# Designing a minibinder for a putative transcription regulator

The target is a putative transcription regulator from Pseudomonadota.

Target sequence: MDVKRVEVAAFQVSGPQVRTRNQDEQQPQTARIGGLWGGFFAEGLAERISTRQPDSLVYGVYSGYESDASGYFDVTAAVAVTAPAPGHETVQVQGGPYLVFEGRGAMPQTVIDTWGRIWSYFEQHPGQRRFATDFEAYTGPDSVAVYIGIVE

Starting binder sequence: DEEEEIESVKESLEEAIDAAEDLLEALEDEEDSEELEEAMARFEMYGGFAYLIAYVSDEIEDDEIDRLKRKLYRLLRKIEKKLKKREQ

Predicted starting complex, target first:
């Protein structure tokens, strides 16, 4: 498996946020990520966030980790911004080394499969995840690049 | 690869439409069962990503994608109305 390491410069994103955990996302009464994305696009936020950088992709940003992958974390549906957008949560994506996992195909299955590969990878490489910020960059309508922060 | 992209988008939208139709059926039958819970979870997953896919595919010009987007939005409004009534 070819996993690419890249250096990411820190940047800010703004958008709506939910706090959840992977266990809750497996149950319909407690799952929150789907509704987050639905609200984000129904309200036109990708274009209406006032400080949006013109060339921003859409990002899904994971932050505020309570612990490791088993605890609570924040998910922000967002665009990159030049300054915190009033009325929205703002997250600083940490600068530093990331591993990039790419997926291509129909959504959401491609994103789901990509995260499966991520979890398998880090089971075989314990202790490498930083658990500061991780993010999905939606590079096209059938493509996603998931960036996982790692320790230096 | 433009052809693969268009087919992937169509597949993504079709899956969301199928999930939305299944949820509408479960809501019309007034299911309070595991079936309704499963239909809701599938719909929220596929529907959320279908919105994302519709946004990032905005510059793709394809008549079938446009038709699928319109059908999906119609289904989403129906579901919203049903869920609002159910909460009463």
């Amino acid at each position: 498996m070819d996993v690419k390491r890249v250096e990411v410069a820190a940047f800010q994103v703004s958008g709506p946020q939910v706090r959840t955990r992977n266990q809750d996302e497996q149950q319909p009464q407690t799952a929150r990520i789907g509704g987050l994305w639905g609200g984000f696009f129904a309200e036109g936020l990708a274009e209406r966030i006032s400080t949006r950088q013109p060339d921003s992709l859409v990002y899904g940003v994971y932050s505020g980790y309570e612990s490791d992958a088993s605890g609570y974390f924040d998910v922000t549906a967002a665009v990159a911004v030049t300054a915190p957008a009033p009325g929205h949560e703002t997250v600083q994506v940490q600068g530093g080394p990331y591993l990039v996992f790419e997926g291509r195909g129909a959504m959401p299955q491609t994103v789901i499969d990509t995260w499966g590969r991520i979890w398998s990878y880090f089971e075989q490489h314990p202790g490498q995840r930083r658990f500061a910020t991780d993010f999905e960059a939606y590079t096209g309508p059938d493509s996603v690049a998931v960036y996982i922060g790692i320790v230096e | 690869d433009e052809e693969e992209e268009i087919e992937s988008v169509k597949e993504s939208l079709e899956e969301a439409i199928d999930a939305a139709e299944d949820l509408l059926e479960a809501l019309e039958d007034e299911e309070d069962s595991e079936e309704l819970e499963e239909a809701m979870a599938r719909f929220e997953m596929y529907g959320g990503f279908a919105y994302l896919i519709a946004y990032v595919s905005d510059e793709i010009e394809d008549d079938e994608i446009d038709r699928l987007k319109r059908k999906l939005y119609r289904l989403l409004r129906k579901i919203e109305k049903k869920l609002k009534k159910r909460e009463q």

All structures and outcomes here are computed predictions, unverified by measurement.

## 1. F49L

The starting design is our first reference. Its F49, in helix 2, rests against target M107, P108, V111 and Y138. Does F49L compromise recognition?

Prediction: Yes, recognition is compromised. No reliable bound arrangement emerges, but leucine may be too small to replace the aromatic ring.

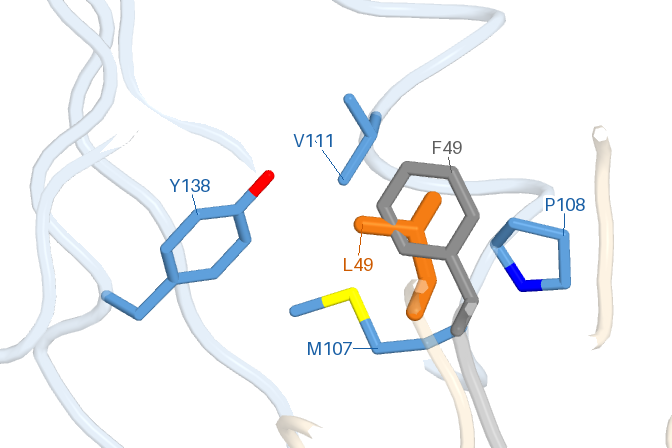
F49L beside target M107, P108, V111 and Y138, with the old side chain gray, the new one orange and target residues blue. The close-ups each come from a single predicted structure, whose polar contacts are dashed; the text counts only contacts that most of the models share.

## 2. E5K, E11Y, S12L and L52M

In binder helix 1, E5 touches target P141 and D142, E11 touches target A106, and S12 hydrogen-bonds to the target's M107 backbone. Binder L52 meets target F41, V58 and Y138. True or false: combining E5K, E11Y, S12L and L52M would favor binding.

Prediction: False; it would strongly disfavor binding. The variant's placement is uncertain. Losing the serine hydroxyl could contribute, though no mutation is isolated here.

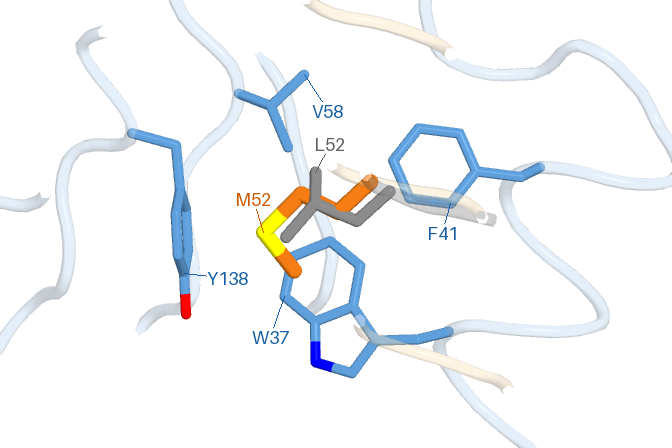
L52M with target W37, F41, V58 and Y138.

## 3. D1W, G48L, Y51W and Y55L

Binder D1 grazes target R104, and binder G48 skims target G34, W37 and G38. Binder Y51 contacts target G38 and F41, while Y55 contacts target F41, A46, E47 and V58, hydrogen-bonding to E47. How do D1W, G48L, Y51W and Y55L change affinity?

Prediction: They probably lower it sharply. No convincing complex forms. Crowding by larger side chains and removal of the Y55 hydroxyl are both plausible causes.

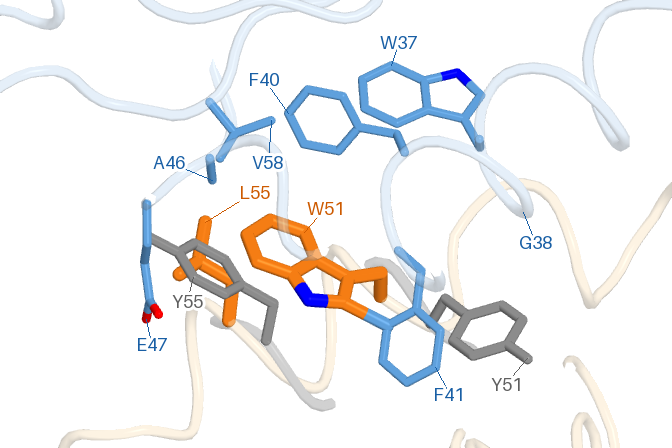
Y55L and Y51W with target W37, G38, F40, F41, A46, E47 and V58.

## 4. S8N

Binder S8, in helix 1, lies against target G105 and D142. What verdict would you give S8N?

Prediction: Favorable; binding goes up, and this becomes the reference. Asparagine keeps both contacts and adds a hydrogen bond to target D142, probably because its amide reaches farther than serine's hydroxyl.

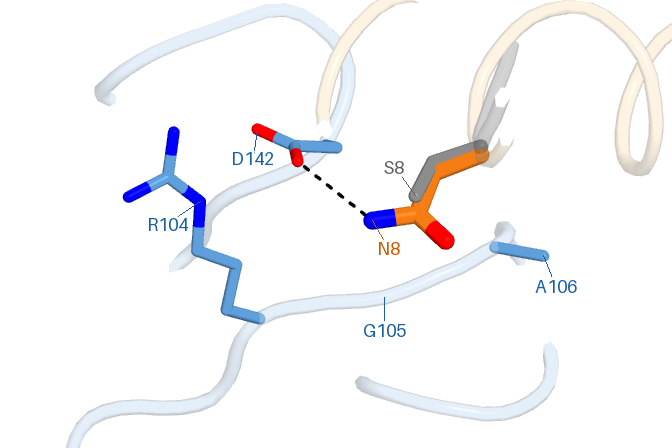
S8N with target R104, G105, A106 and D142.

## 5. E5L, N8Q, E37F and A41D

Binder E5 and N8 both meet target D142. In helix 2, E37 brushes target P28 and Q29, and A41 rests on that proline. Do E5L, N8Q, E37F and A41D compromise recognition?

Prediction: Yes, severely. The new contacts cannot be trusted. Glutamine might overshoot the N8 hydrogen bond, or aspartate might suit the nonpolar proline poorly.

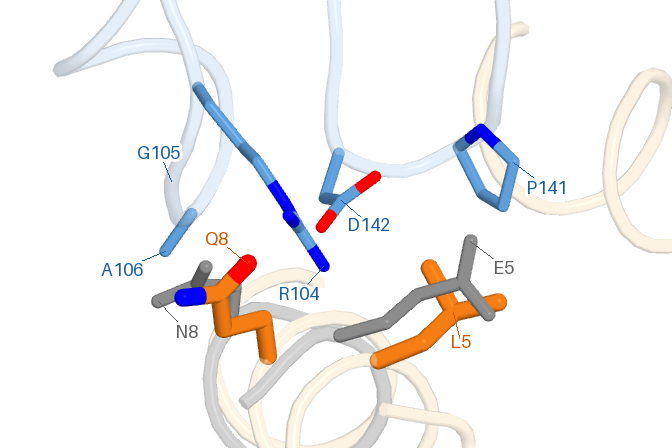
N8Q and E5L with target R104, G105, A106, P141 and D142.

## 6. N8F

Binder N8 touches target G105 and hydrogen-bonds to target D142. True or false: relative to the reference, N8F would favor binding.

Prediction: False; binding would fall steeply. The binder finds no dependable position. Phenylalanine cannot make the hydrogen bond, and its ring probably crowds a site that accepts serine and asparagine.

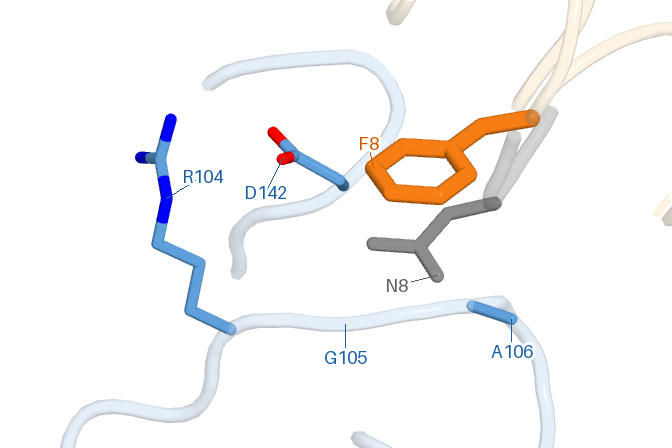
N8F with target R104, G105, A106 and D142.

## 7. I60M

I60, in a binder loop, only just reaches target P141. How does I60M change affinity?

Prediction: It probably leaves it unchanged, and the reference stays. Methionine sits more fully against the proline, but this contact seems to add little.

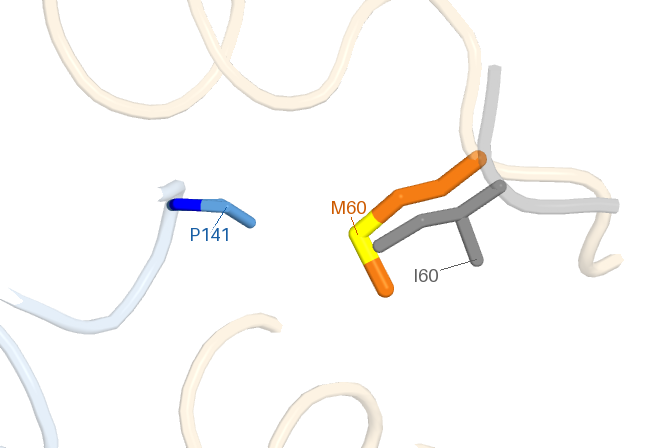
I60M with target P141.

## 8. E4D, V9L and L52I

In helix 1, E4 grazes target D142 and V9 contacts target P141. In helix 2, L52 meets target F41, V58 and Y138. What is your verdict on E4D, V9L and L52I?

Prediction: Unfavorable; binding goes down. Binder D4 and L9 keep the same partners, while I52 trades target V58 for W37. Isoleucine branches near the backbone and may fit less well, though the other mutations could be responsible.

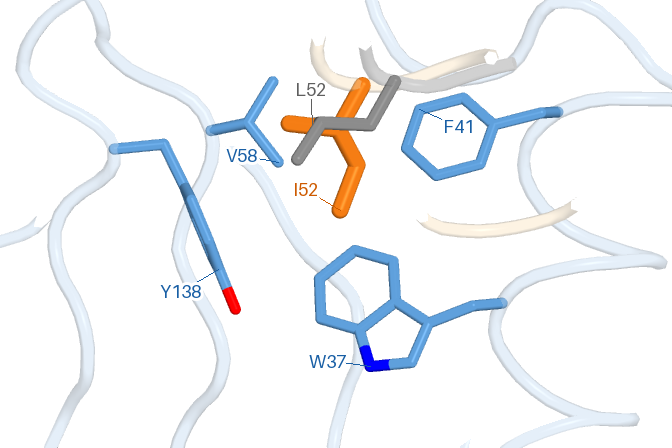
L52I with target W37, F41, V58 and Y138.

## 9. E5M

Binder E5 touches target P141 and D142, bringing two negative charges close together. Does E5M compromise recognition?

Prediction: No, recognition is essentially unaffected, and E5 stays. Methionine preserves both contacts without the charge, suggesting that the repulsion costs little.

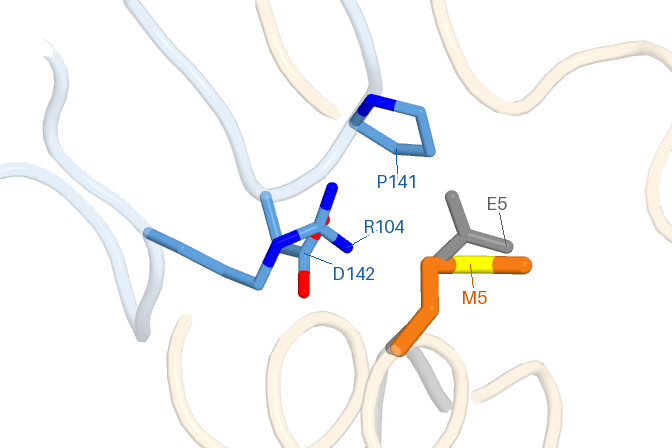
E5M with target R104, P141 and D142.

## 10. A41M

Binder A41 sits against P28 in a target loop. True or false: A41M would favor binding.

Prediction: False; binding would be about the same, so the reference stands. Methionine still engages only that proline, and its extra length apparently goes unused.

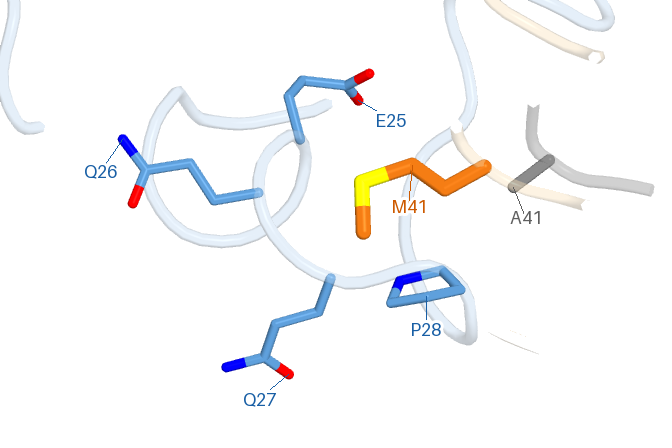
A41M with target E25, Q26, Q27 and P28.

## 11. L52M

Binder L52 nestles among target F41, V58 and Y138. How does L52M alone change affinity?

Prediction: Probably very little, and L52 stays. Methionine loses target V58 but keeps both aromatic partners, while binder E38 gains contact with target P28. This tolerance suggests that variant 2 suffers mainly from its helix 1 mutations.

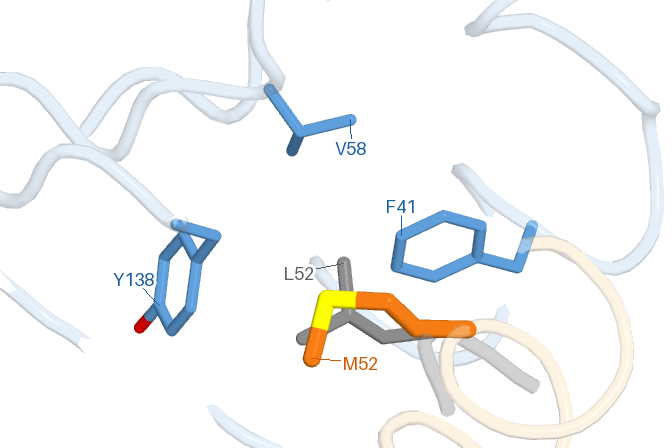
L52M with target F41, V58 and Y138.

## 12. A41M, Y51M and V56L

Along binder helix 2, A41, Y51 and V56 touch target P28, F41 and P141, respectively. What verdict would you give A41M, Y51M and V56L together?

Prediction: Highly favorable; binding goes up greatly, and all three enter the reference. Binder M41 adds target Q27 and A31, M51 adds target A42, and L56 adds target G140. Binder E37 also settles against target P28 and Q29. Broader packing along the helix may explain the gain. Since A41M alone is neutral, the other mutations or the combination probably matter.

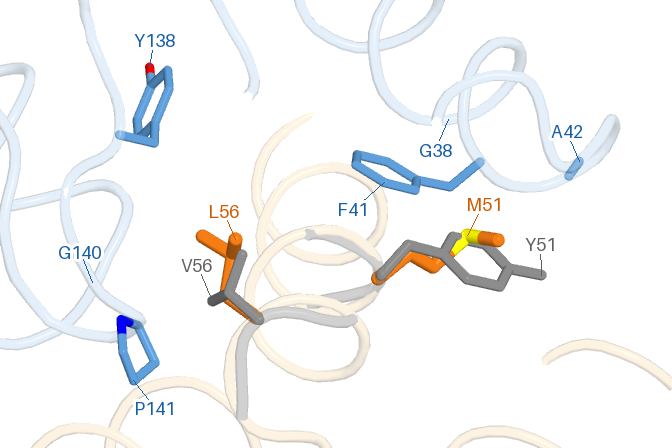
Y51M and V56L with target G38, F41, A42, Y138, G140 and P141.

## 13. S33K, E38W, M45L and I53V

In helix 2, S33 has no lasting target contact, E38 brushes target P28, M45 meets target P108, and I53 meets target M107 and P141. Do S33K, E38W, M45L and I53V compromise recognition?

Prediction: No, recognition improves, and all four join the reference. Binder K33 remains free, while W38, L45 and V53 rest on target P28, P108 and M107, respectively. Binder M41, M51 and L52 gain target Q26, G38 and W37, in that order, while binder F49 loses target V111 and L52 loses target V58. Tryptophan's broad ring against proline may help, but no single mutation can take the credit.

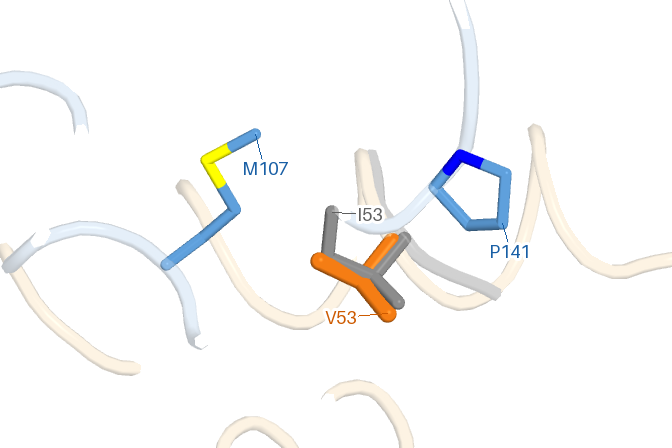
I53V with target M107 and P141.

## 14. E5M, E37D and G48A

Binder E5 contacts target P141 and D142. Binder E37 touches target P28 and hydrogen-bonds to target Q29, and binder G48 skims target G34, W37, G38 and F41. True or false: E5M, E37D and G48A would favor binding.

Prediction: False; binding would hardly change, and none is kept. Binder M5 retains its partners, the shorter D37 loses target Q29, and A48 meets target W37. Binder M51 and L52 lose target A42 and W37, respectively. Gains and losses may cancel.

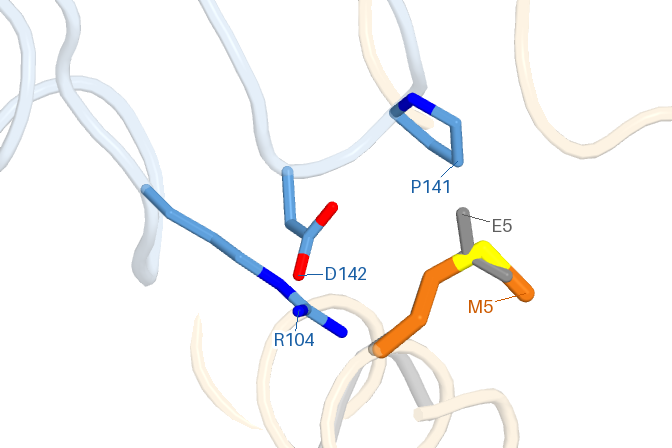
E5M with target R104, P141 and D142.

## 15. L52M

Binder L52 now lies against target W37, F41 and Y138. How does L52M change affinity in this setting?

Prediction: It probably leaves it unchanged, so leucine stays. Methionine touches the same aromatic residues, which seem to accept either of these similarly sized hydrophobic side chains.

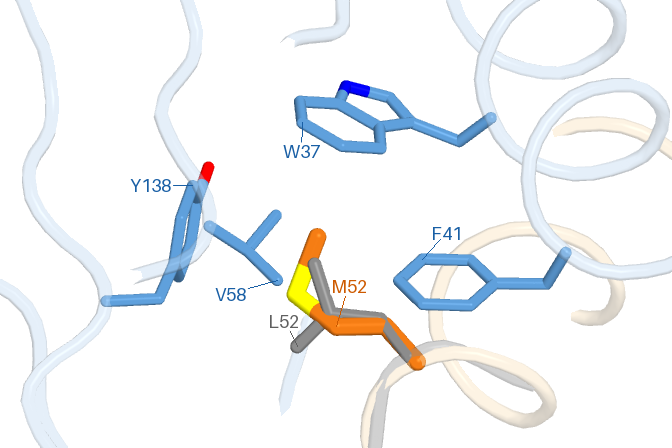
L52M with target W37, F41, V58 and Y138.

## 16. S12R

Binder S12 hydrogen-bonds to the backbone of target M107. What is your verdict on S12R?

Prediction: Very unfavorable; binding drops sharply. Arginine loses the bond and merely grazes target A106 and M107. Binder D1 loses a backbone hydrogen bond to target R104, and E5 leaves target D142. Meanwhile, binder E44 gains target G34 and G35, and F49 regains target V111. The long side chain probably cannot fit where serine does and shifts the binder.

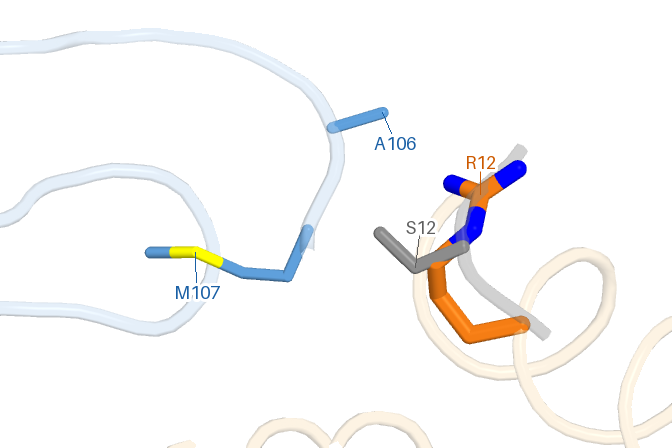
S12R with target A106 and M107.

## 17. D58R

D58, in a binder loop, makes no persistent target contact. Does D58R compromise recognition?

Prediction: No, recognition is about the same, and D58 stays. Arginine brushes target E47, perhaps too loosely for the opposite charges to help.

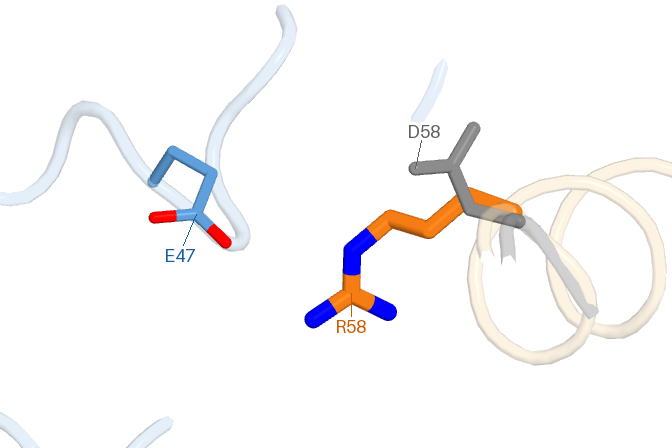
D58R with target E47.

## What this target wants from a binder

The best design is variant 13, predicted to bind far better than the start, with a confidently modelled interface. It carries S8N, S33K, E38W, A41M, M45L, Y51M, I53V and V56L.

Final binder sequence: DEEEEIENVKESLEEAIDAAEDLLEALEDEEDKEELEWAMMRFELYGGFAMLVAYLSDEIEDDEIDRLKRKLYRLLRKIEKKLKKREQ

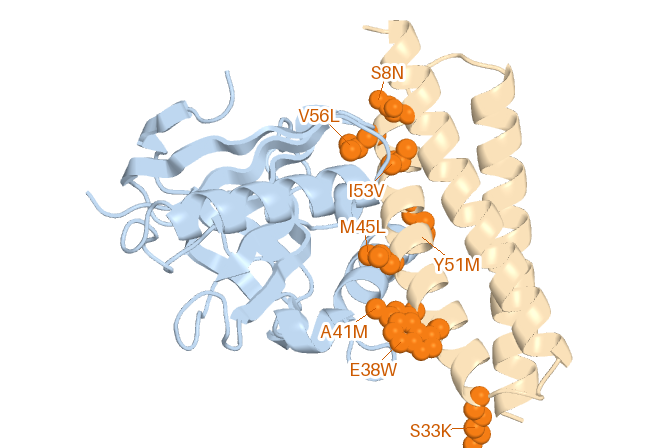
The final complex, with the target pale blue, the binder pale orange and side chains that differ from the start as orange spheres.

On binder helix 1, the predictions favor compact hydrogen-bonding side chains: N8 for target D142 and S12 for the target's M107 backbone. On helix 2, they favor a broad hydrophobic face, with aromatic F49 beside target M107, P108 and Y138, and leucine or methionine at 52 against target W37, F41 and Y138.

Binder M41, M51 and L56 are favored as a group, as are W38, L45 and V53 alongside K33. Binder Y55 offers both a ring for packing and a hydrogen bond to target E47, though its contribution is never isolated.

The predictions argue against bulky residues at binder positions 8 and 12, and against shrinking F49 to leucine. They show little benefit from removing the charge at 5 or adding loop contacts at 58 and 60.